# Reading a minibinder's interface with a MarR regulator

The binder covers a mostly helical surface of a MarR DNA-binding transcription regulator from Corynebacterium, where hydrophobic side chains lie among charged and polar ones.

Target sequence: MSNHSAPNNRPSADSVTTRPSTDSKGDPRWLSTEEQATWRDWIFVTSRIDAAMARELQRNSELSLADYTVLVPLSEHPEQRERIAALAEILQWDRSRLSHQITRMSKRGLVRRESCAEDGRGAFVAIEPAGMDAIREAAPAHVESVRNYFFDLLDERDQQGMARVLRKLATQFEDQ

Starting minibinder, 76 residues: ERYFSRFLQKRLRYLADLYKNDPEVSEAYRRLQEAIERADAAGEDHSPEADEALQAFLDALSKANGQPPGNFFFFP

Predicted complex (target, then binder):
């Protein structure tokens, strides 16, 4: 039987060993042991999958994962170009990261910078024919890596559960 | 609850707008929106109709972009 019927004046016996109130002056709400294990697994698994897929892409093509990530939205655009600001939003990269990546890719002939002559502002990035060829050639092996490192290990229930979890976490970003 | 994430739907809407002058893409997008609405209303974790409608939309985009169907799906 819980002694909470004597409800109110019992101090939390363990509060001295754990933490102050979660609302006082920014004191942290530390993760439980179970939550920390889950968080460490998330960090471990996502970093390992990312690294493995990056290695496979480099083994099977001349592209880094960052190269591939930039080329995707450009290849999908009907004019095969995009405003740099829009591309940064699509990728969720800050502008300096994207600018440096575009510069590296431009030196390799994968993309080029363009300016809009009509309004004189807003830089564009356009995919070059070599960039289109590169992503077209890399995509089949990259899809195979996605299957090998992620989907082949999951049954239908796992996939549906993962989708549900990701949708929940994504709700906090819907106003961006 | 949403069957496809807001991020995916935002990307799909952006692509549909870029290709708004292609009647095949526009029709496929309309059917996709209807399938998403039904999947959302049903609340199921799996909707073959929505998945098939998404595939049809992506195929229409590939055709409009002058690419084979496999090449348009260069998701990272």
């Amino acid at each position: 039987m819980s002694n909470h019927s004597a409800p109110n004046n019992r101090p939390s016996a363990d509060s001295v060993t754990t933490r102050p109130s979660t609302d006082s002056k920014g004191d942290p709400r530390w993760l439980s042991t179970e939550e920390q294990a889950t968080w460490r697994d998330w960090i471990f698994v996502t970093s390992r999958i990312d690294a493995a897929m990056a290695r496979e892409l480099q083994r099977n093509s001349e592209l880094s994962l960052a190269d591939y990530t930039v080329l995707v939205p450009l290849s999908e655009h009907p004019e095969q170009r995009e405003r740099i600001a829009a591309l940064a939003e699509i990728l969720q990269w800050d502008r300096s990261r994207l600018s440096h990546q575009i510069t590296r890719m431009s030196k390799r002939g994968l993309v080029r910078r363009e300016s809009c002559a009509e309004d004189g502002r807003g830089a564009f990035v356009a995919i070059e024919p070599a960039g289109m060829d590169a992503i077209r050639e890399a995509a089949p092996a990259h899809v195979e890596s996605v299957r090998n490192y992620f989907f082949d290990l999951l049954d239908e229930r796992d996939q549906q559960g993962m989708a549900r979890v990701l949708r929940k976490l994504a709700t906090q970003f819907e106003d961006q | 609850e949403r069957y496809f994430s807001r991020f995916l739907q935002k990307r799909l809407r952006y692509l549909a707008d870029l290709y708004k002058n292609d009647p095949e893409v526009s029709e496929a997008y309309r059917r996709l929106q209807e399938a998403i609405e039904r999947a959302d209303a049903a609340g199921e974790d799996h909707s073959p109709e929505a998945d098939e409608a998404l595939q049809a939309f992506l195929d229409a985009l590939s055709k409009a972009n002058g690419q084979p169907p496999g090449n348009f799906f260069f998701f990272p």

The structures and binding outcomes here are all computed, and none has been measured. Each step mutates the running best, initially the starting design.

## Step 1: R2L, F7W, L18F, F75L

Is this variant worth synthesizing for tighter binding?

Prediction: No, it probably binds far worse. Beforehand, binder R2 bonds with target R167 and E174, F7 rests on target A170, L18 lies against target H77 and P78, and F75 grazes target Y68 and H142. The variant has no reliable docked position, so no single mutation can be blamed.

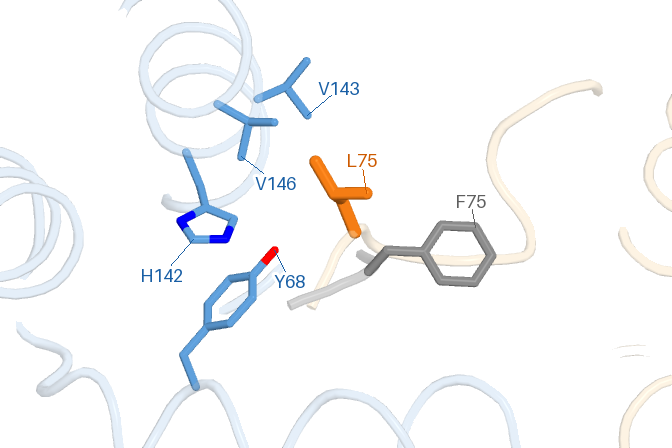
F75L near target Y68, H142, V143 and V146, with the old side chain gray, the new one orange and target residues blue. Here and below, any dashes link polar atoms that lie close in one sampled model; the text counts only contacts that most of the models share.

## Step 2: L15Q, H46K, F72Y, F75Y

Is this version a better binder than the running best?

Prediction: No, it is a poorer one. The binder's loop positions 46 and 72 lose their contacts with target Q160 and E76, respectively, and R2 loses its backbone hydrogen bond to target R167. Q15 and Y75 only brush the target. Lost packing may contribute, but the mutations cannot be separated.

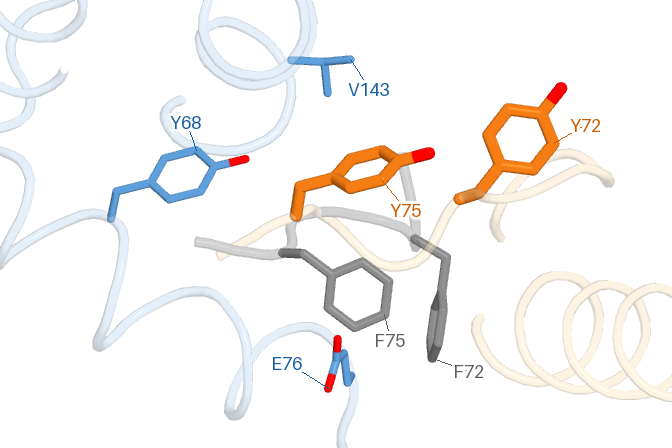
F75Y and F72Y with target Y68, E76 and V143.

## Step 3: R2S

Is R2S an upgrade?

Prediction: Yes, an upgrade. In the binder's N-terminal loop, arginine forms a backbone hydrogen bond to target R167 and a salt bridge with target E174, while serine merely skims R167. The contacts do not explain the gain. R2S joins the running best.

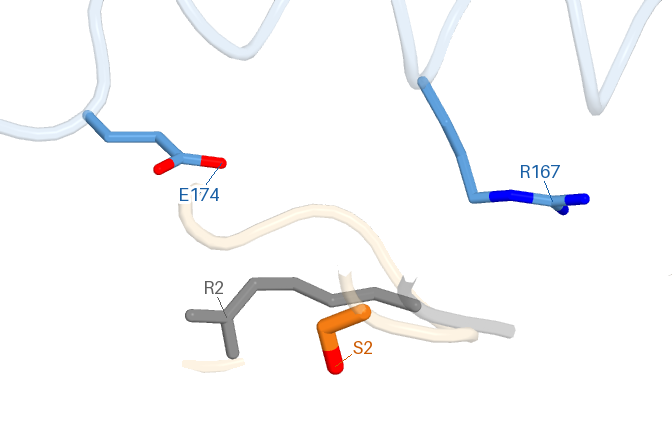
R2S beside target R167 and E174.

## Step 4: E1M, L12M, L54F, D59E

Which binds more strongly, this variant or the running best?

Prediction: The variant appears stronger. Binder E1 hardly reaches target T171, whereas M1 nestles against target R167, K168 and T171, plausibly using their nonpolar portions. The helical positions 12, 54 and 59 make no lasting target contact before or after.

Elsewhere, binder L15 settles against target E76 and Q67 gains hydrogen bonds to target S75. Binder Y14 loses packing on target E82, and F74 loses a backbone hydrogen bond to target E76. No mutation earns the credit alone, and all four are carried forward.

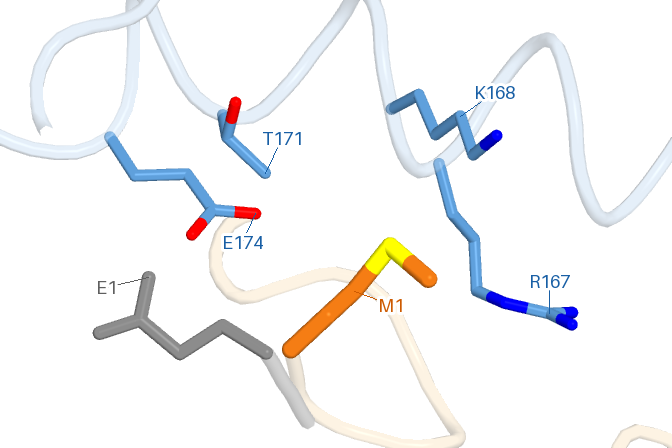
E1M with target R167, K168, T171 and E174.

## Step 5: R11W

What does R11W do to the interaction?

Prediction: It loosens it. Arginine in the binder's first helix forms a salt bridge with target E76. Tryptophan instead leans on target P73 and I90, and this hydrophobic contact apparently cannot make up for the lost charge pair.

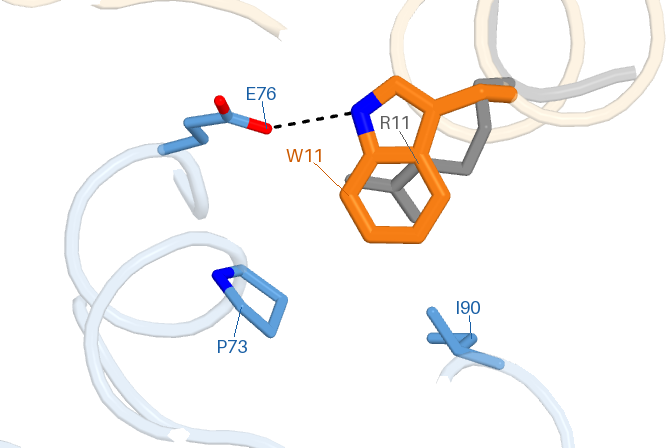
R11W among target P73, E76 and I90.

## Step 6: S5D, Y19Q, F75Q, P76G

Would you expect these mutations to loosen the binder's hold?

Prediction: Yes, severely. In the running best, binder S5 has no stable target contact, while Y19 engages target E76 and P78. In the binder's tail, F75 now covers target T69, V72, P73 and L91, and P76 covers target L65, Y68 and T69. The variant cannot be placed with confidence, perhaps because so much nonpolar surface disappears together.

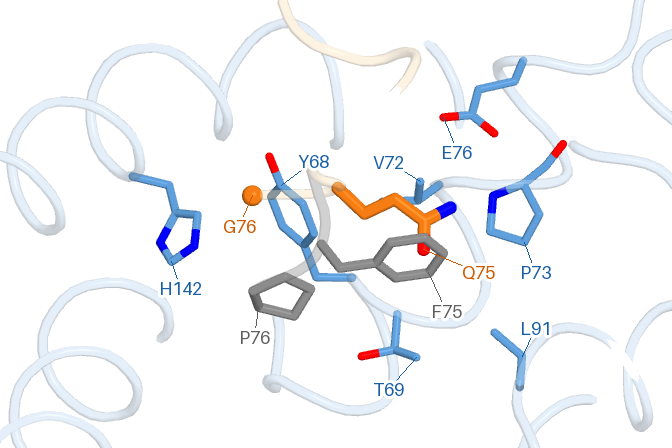
F75Q and P76G, laid onto the earlier design's pose, near target Y68, T69, V72, P73 and L91.

## Step 7: Y19F

Is Y19F worth making if the goal is tighter binding?

Prediction: No, it probably binds much worse. Phenylalanine keeps this first-helix position against target P78 but lacks the hydroxyl, and the hydrogen bond to the backbone of target E76 vanishes. Binder L15 and Q67 also lose contacts, suggesting that this bond helps seat the wider interface.

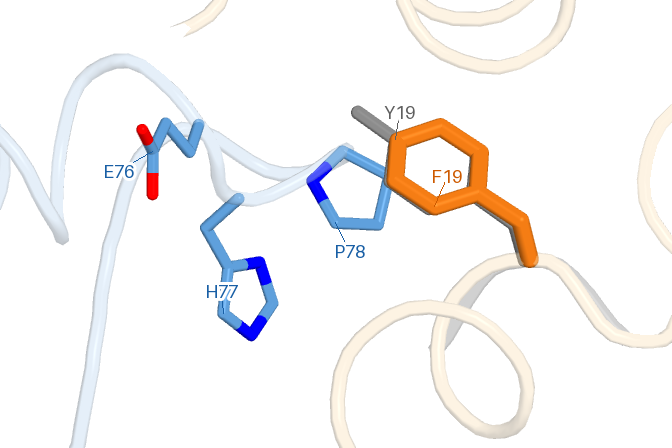
Y19F beside target E76, H77 and P78.

## Step 8: Q33E

Does Q33E make a better binder than the running best?

Prediction: No, they are about on par. Neither side chain at this position in the binder's second helix holds onto the target, which may be why the added charge is tolerated. Binder P76 gains contact with target H142, without evident benefit. The running best stays.

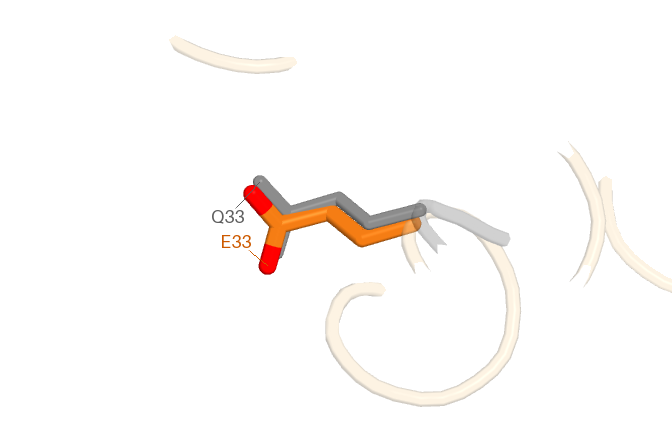
Q33E, with no target residue close enough to be drawn.

## Step 9: M1N, Y14L, L15D, L18P

Is this combination an upgrade?

Prediction: No, a large downgrade. Binder M1 sits on target R167, K168 and T171 beforehand, and Y14, L15 and L18 line up along target E82, I90, E76, H77 and P78. No dependable pose emerges afterward. Aspartate could repel target E76 and proline could disrupt the first helix, but neither is tested alone.

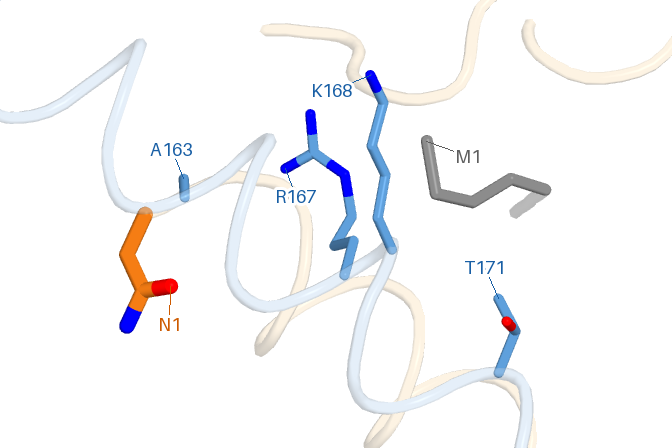
M1N, laid onto the earlier design's pose, with target A163, R167, K168 and T171.

## Step 10: H46T

How does H46T rank against the running best?

Prediction: They look about equivalent. The binder's loop histidine only grazes target Q160 by now, and threonine makes no persistent contact, so there seems little to lose. H46T is not kept.

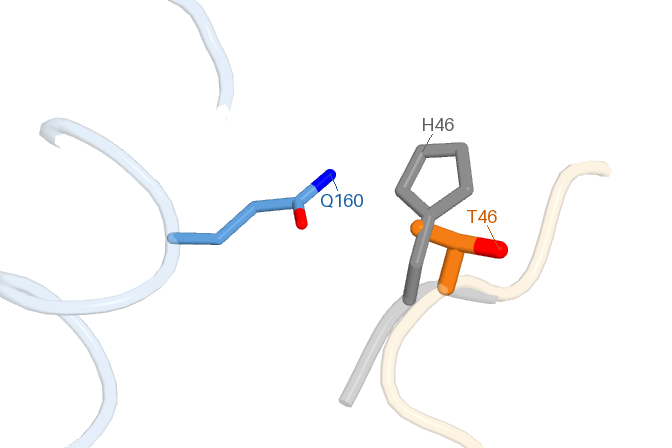
H46T near target Q160.

## Step 11: L15K

What does L15K do to the interaction with the target?

Prediction: It loosens it greatly. Like leucine, lysine in the first helix lies against target E76, and it adds a salt bridge there. However, binder R11 loses its own bridge to E76, while F74 and F75 slip off target V146 and T69, respectively. Lysine may compete with R11 and unsettle the tail.

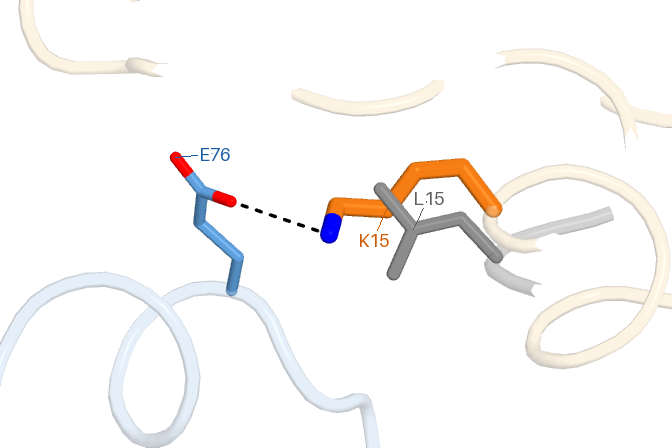
L15K beside target E76.

## Step 12: M1E, Q67E, F72I, P76D

Should this set loosen the binder's hold?

Prediction: Yes, greatly. Binder E1 trades methionine's packing for a salt bridge with target R167. Binder E67 bridges to target R136 but gives up the hydrogen bonds to target S75. In the tail, I72 barely reaches target E76, D76 loses proline's snug fit, and F75 leaves target T69, P73 and L91. The new charge pairs apparently cannot offset these combined losses.

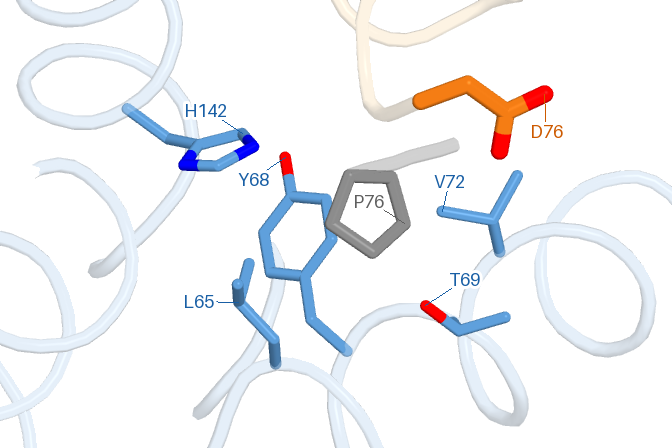
P76D with target L65, Y68, T69, V72 and H142.

## Step 13: L18Y, H46Q, F72I, F75T

Would this variant be worth synthesizing for a tighter grip?

Prediction: No, it probably binds far worse. The mutations replace binder side chains that rest on target H77 and P78 (L18), skim target Q160 (H46), meet target E76 (F72) and cover the patch around target V72 (F75). The variant finds no convincing pose, leaving individual effects unresolved.

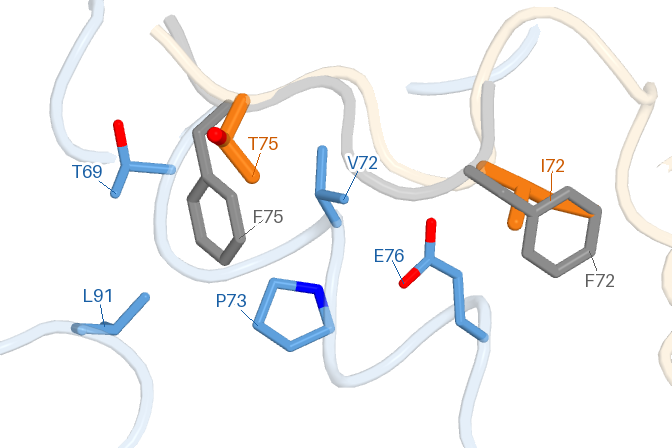
F75T and F72I with target T69, V72, P73, E76 and L91.

## Step 14: Y3L, Y19N, Q67N, F73Y

Is this version better than the running best?

Prediction: No, it is a much poorer binder. Beforehand, binder Y3 brushes target R167, while Y19, Q67 and F73 hydrogen-bond around target S75 and E76. The variant's placement is uncertain. Shorter asparagines might fall short of their partners, and step 7 suggests that losing Y19's bond could be enough.

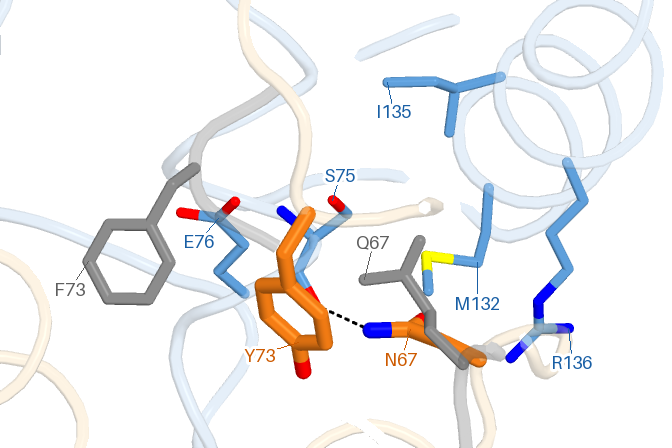
Q67N and F73Y with target S75, E76, M132, I135 and R136.

## Step 15: Y3Q

Is Y3Q an upgrade?

Prediction: No, more of a sidegrade. The binder's N-terminal loop loses tyrosine's faint contact with target R167, and M1 lifts off target K168 and T171. Meanwhile, binder R6 gains a salt bridge with target E174 and P76 meets target H142. These shifts may cancel out, and Y3Q is not kept.

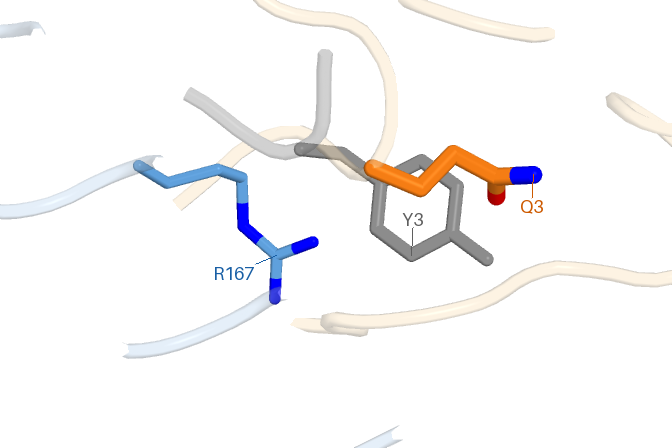
Y3Q near target R167.

## Step 16: F75S

Which binds more strongly, F75S or the running best?

Prediction: The running best does. Phenylalanine in the binder's tail spans target T69, V72, P73 and L91, while serine makes no stable contact. Binder M1 also loses touch with target T171. A small polar side chain seems poorly suited to this largely hydrophobic patch.

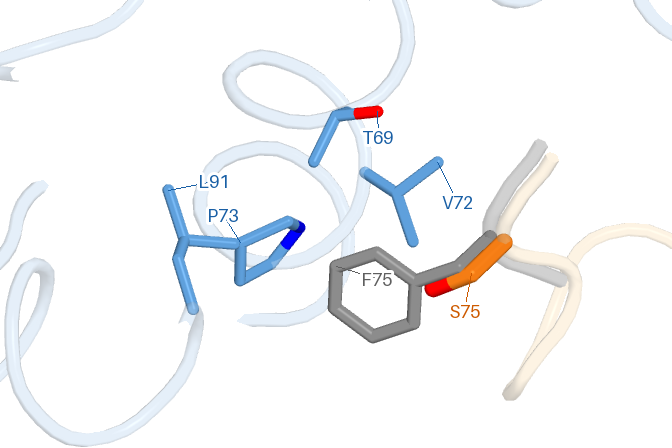
F75S with target T69, V72, P73 and L91.

## What the target favors

The overall best comes from step 4 and carries E1M, R2S, L12M, L54F and D59E. It is predicted to bind far better than the starting design, with a confidently modelled interface.

Final sequence: MSYFSRFLQKRMRYLADLYKNDPEVSEAYRRLQEAIERADAAGEDHSPEADEAFQAFLEALSKANGQPPGNFFFFP

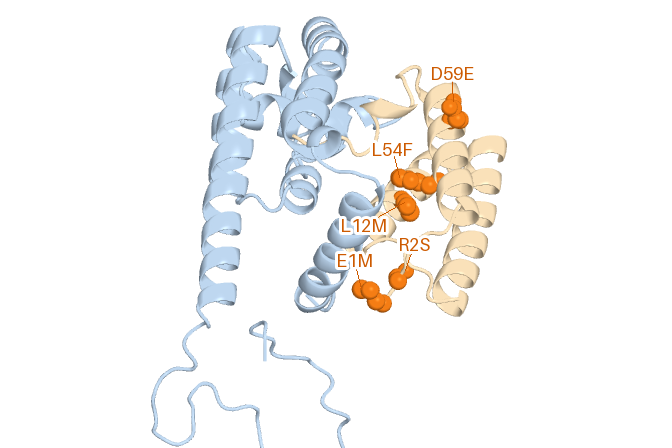
The whole final complex, with the target pale blue, the binder pale orange and side chains that differ from the start as orange spheres.

The predictions favor a precise arrangement around target E76: binder R11 supplies the positive charge, Y19 a hydroxyl for the backbone, and L15 uncharged packing. They also favor a bulky hydrophobic side chain, phenylalanine, at binder position 75. Single mutations support each of these choices.

Serine is favored over arginine at binder position 2, for reasons the contacts leave unclear. Methionine at 1, the contacts of Y14 and L18, the hydrogen bonds of Q67, and the tail packing of F72 and P76 look useful, but are changed only in groups. Binder positions 3, 33 and 46 tolerate the single substitutions tried.

The predictions argue against removing Y19's hydroxyl, swapping R11 for tryptophan, placing lysine at 15 or making position 75 small and polar. An added salt bridge does not ensure better predicted binding, especially when established contacts give way.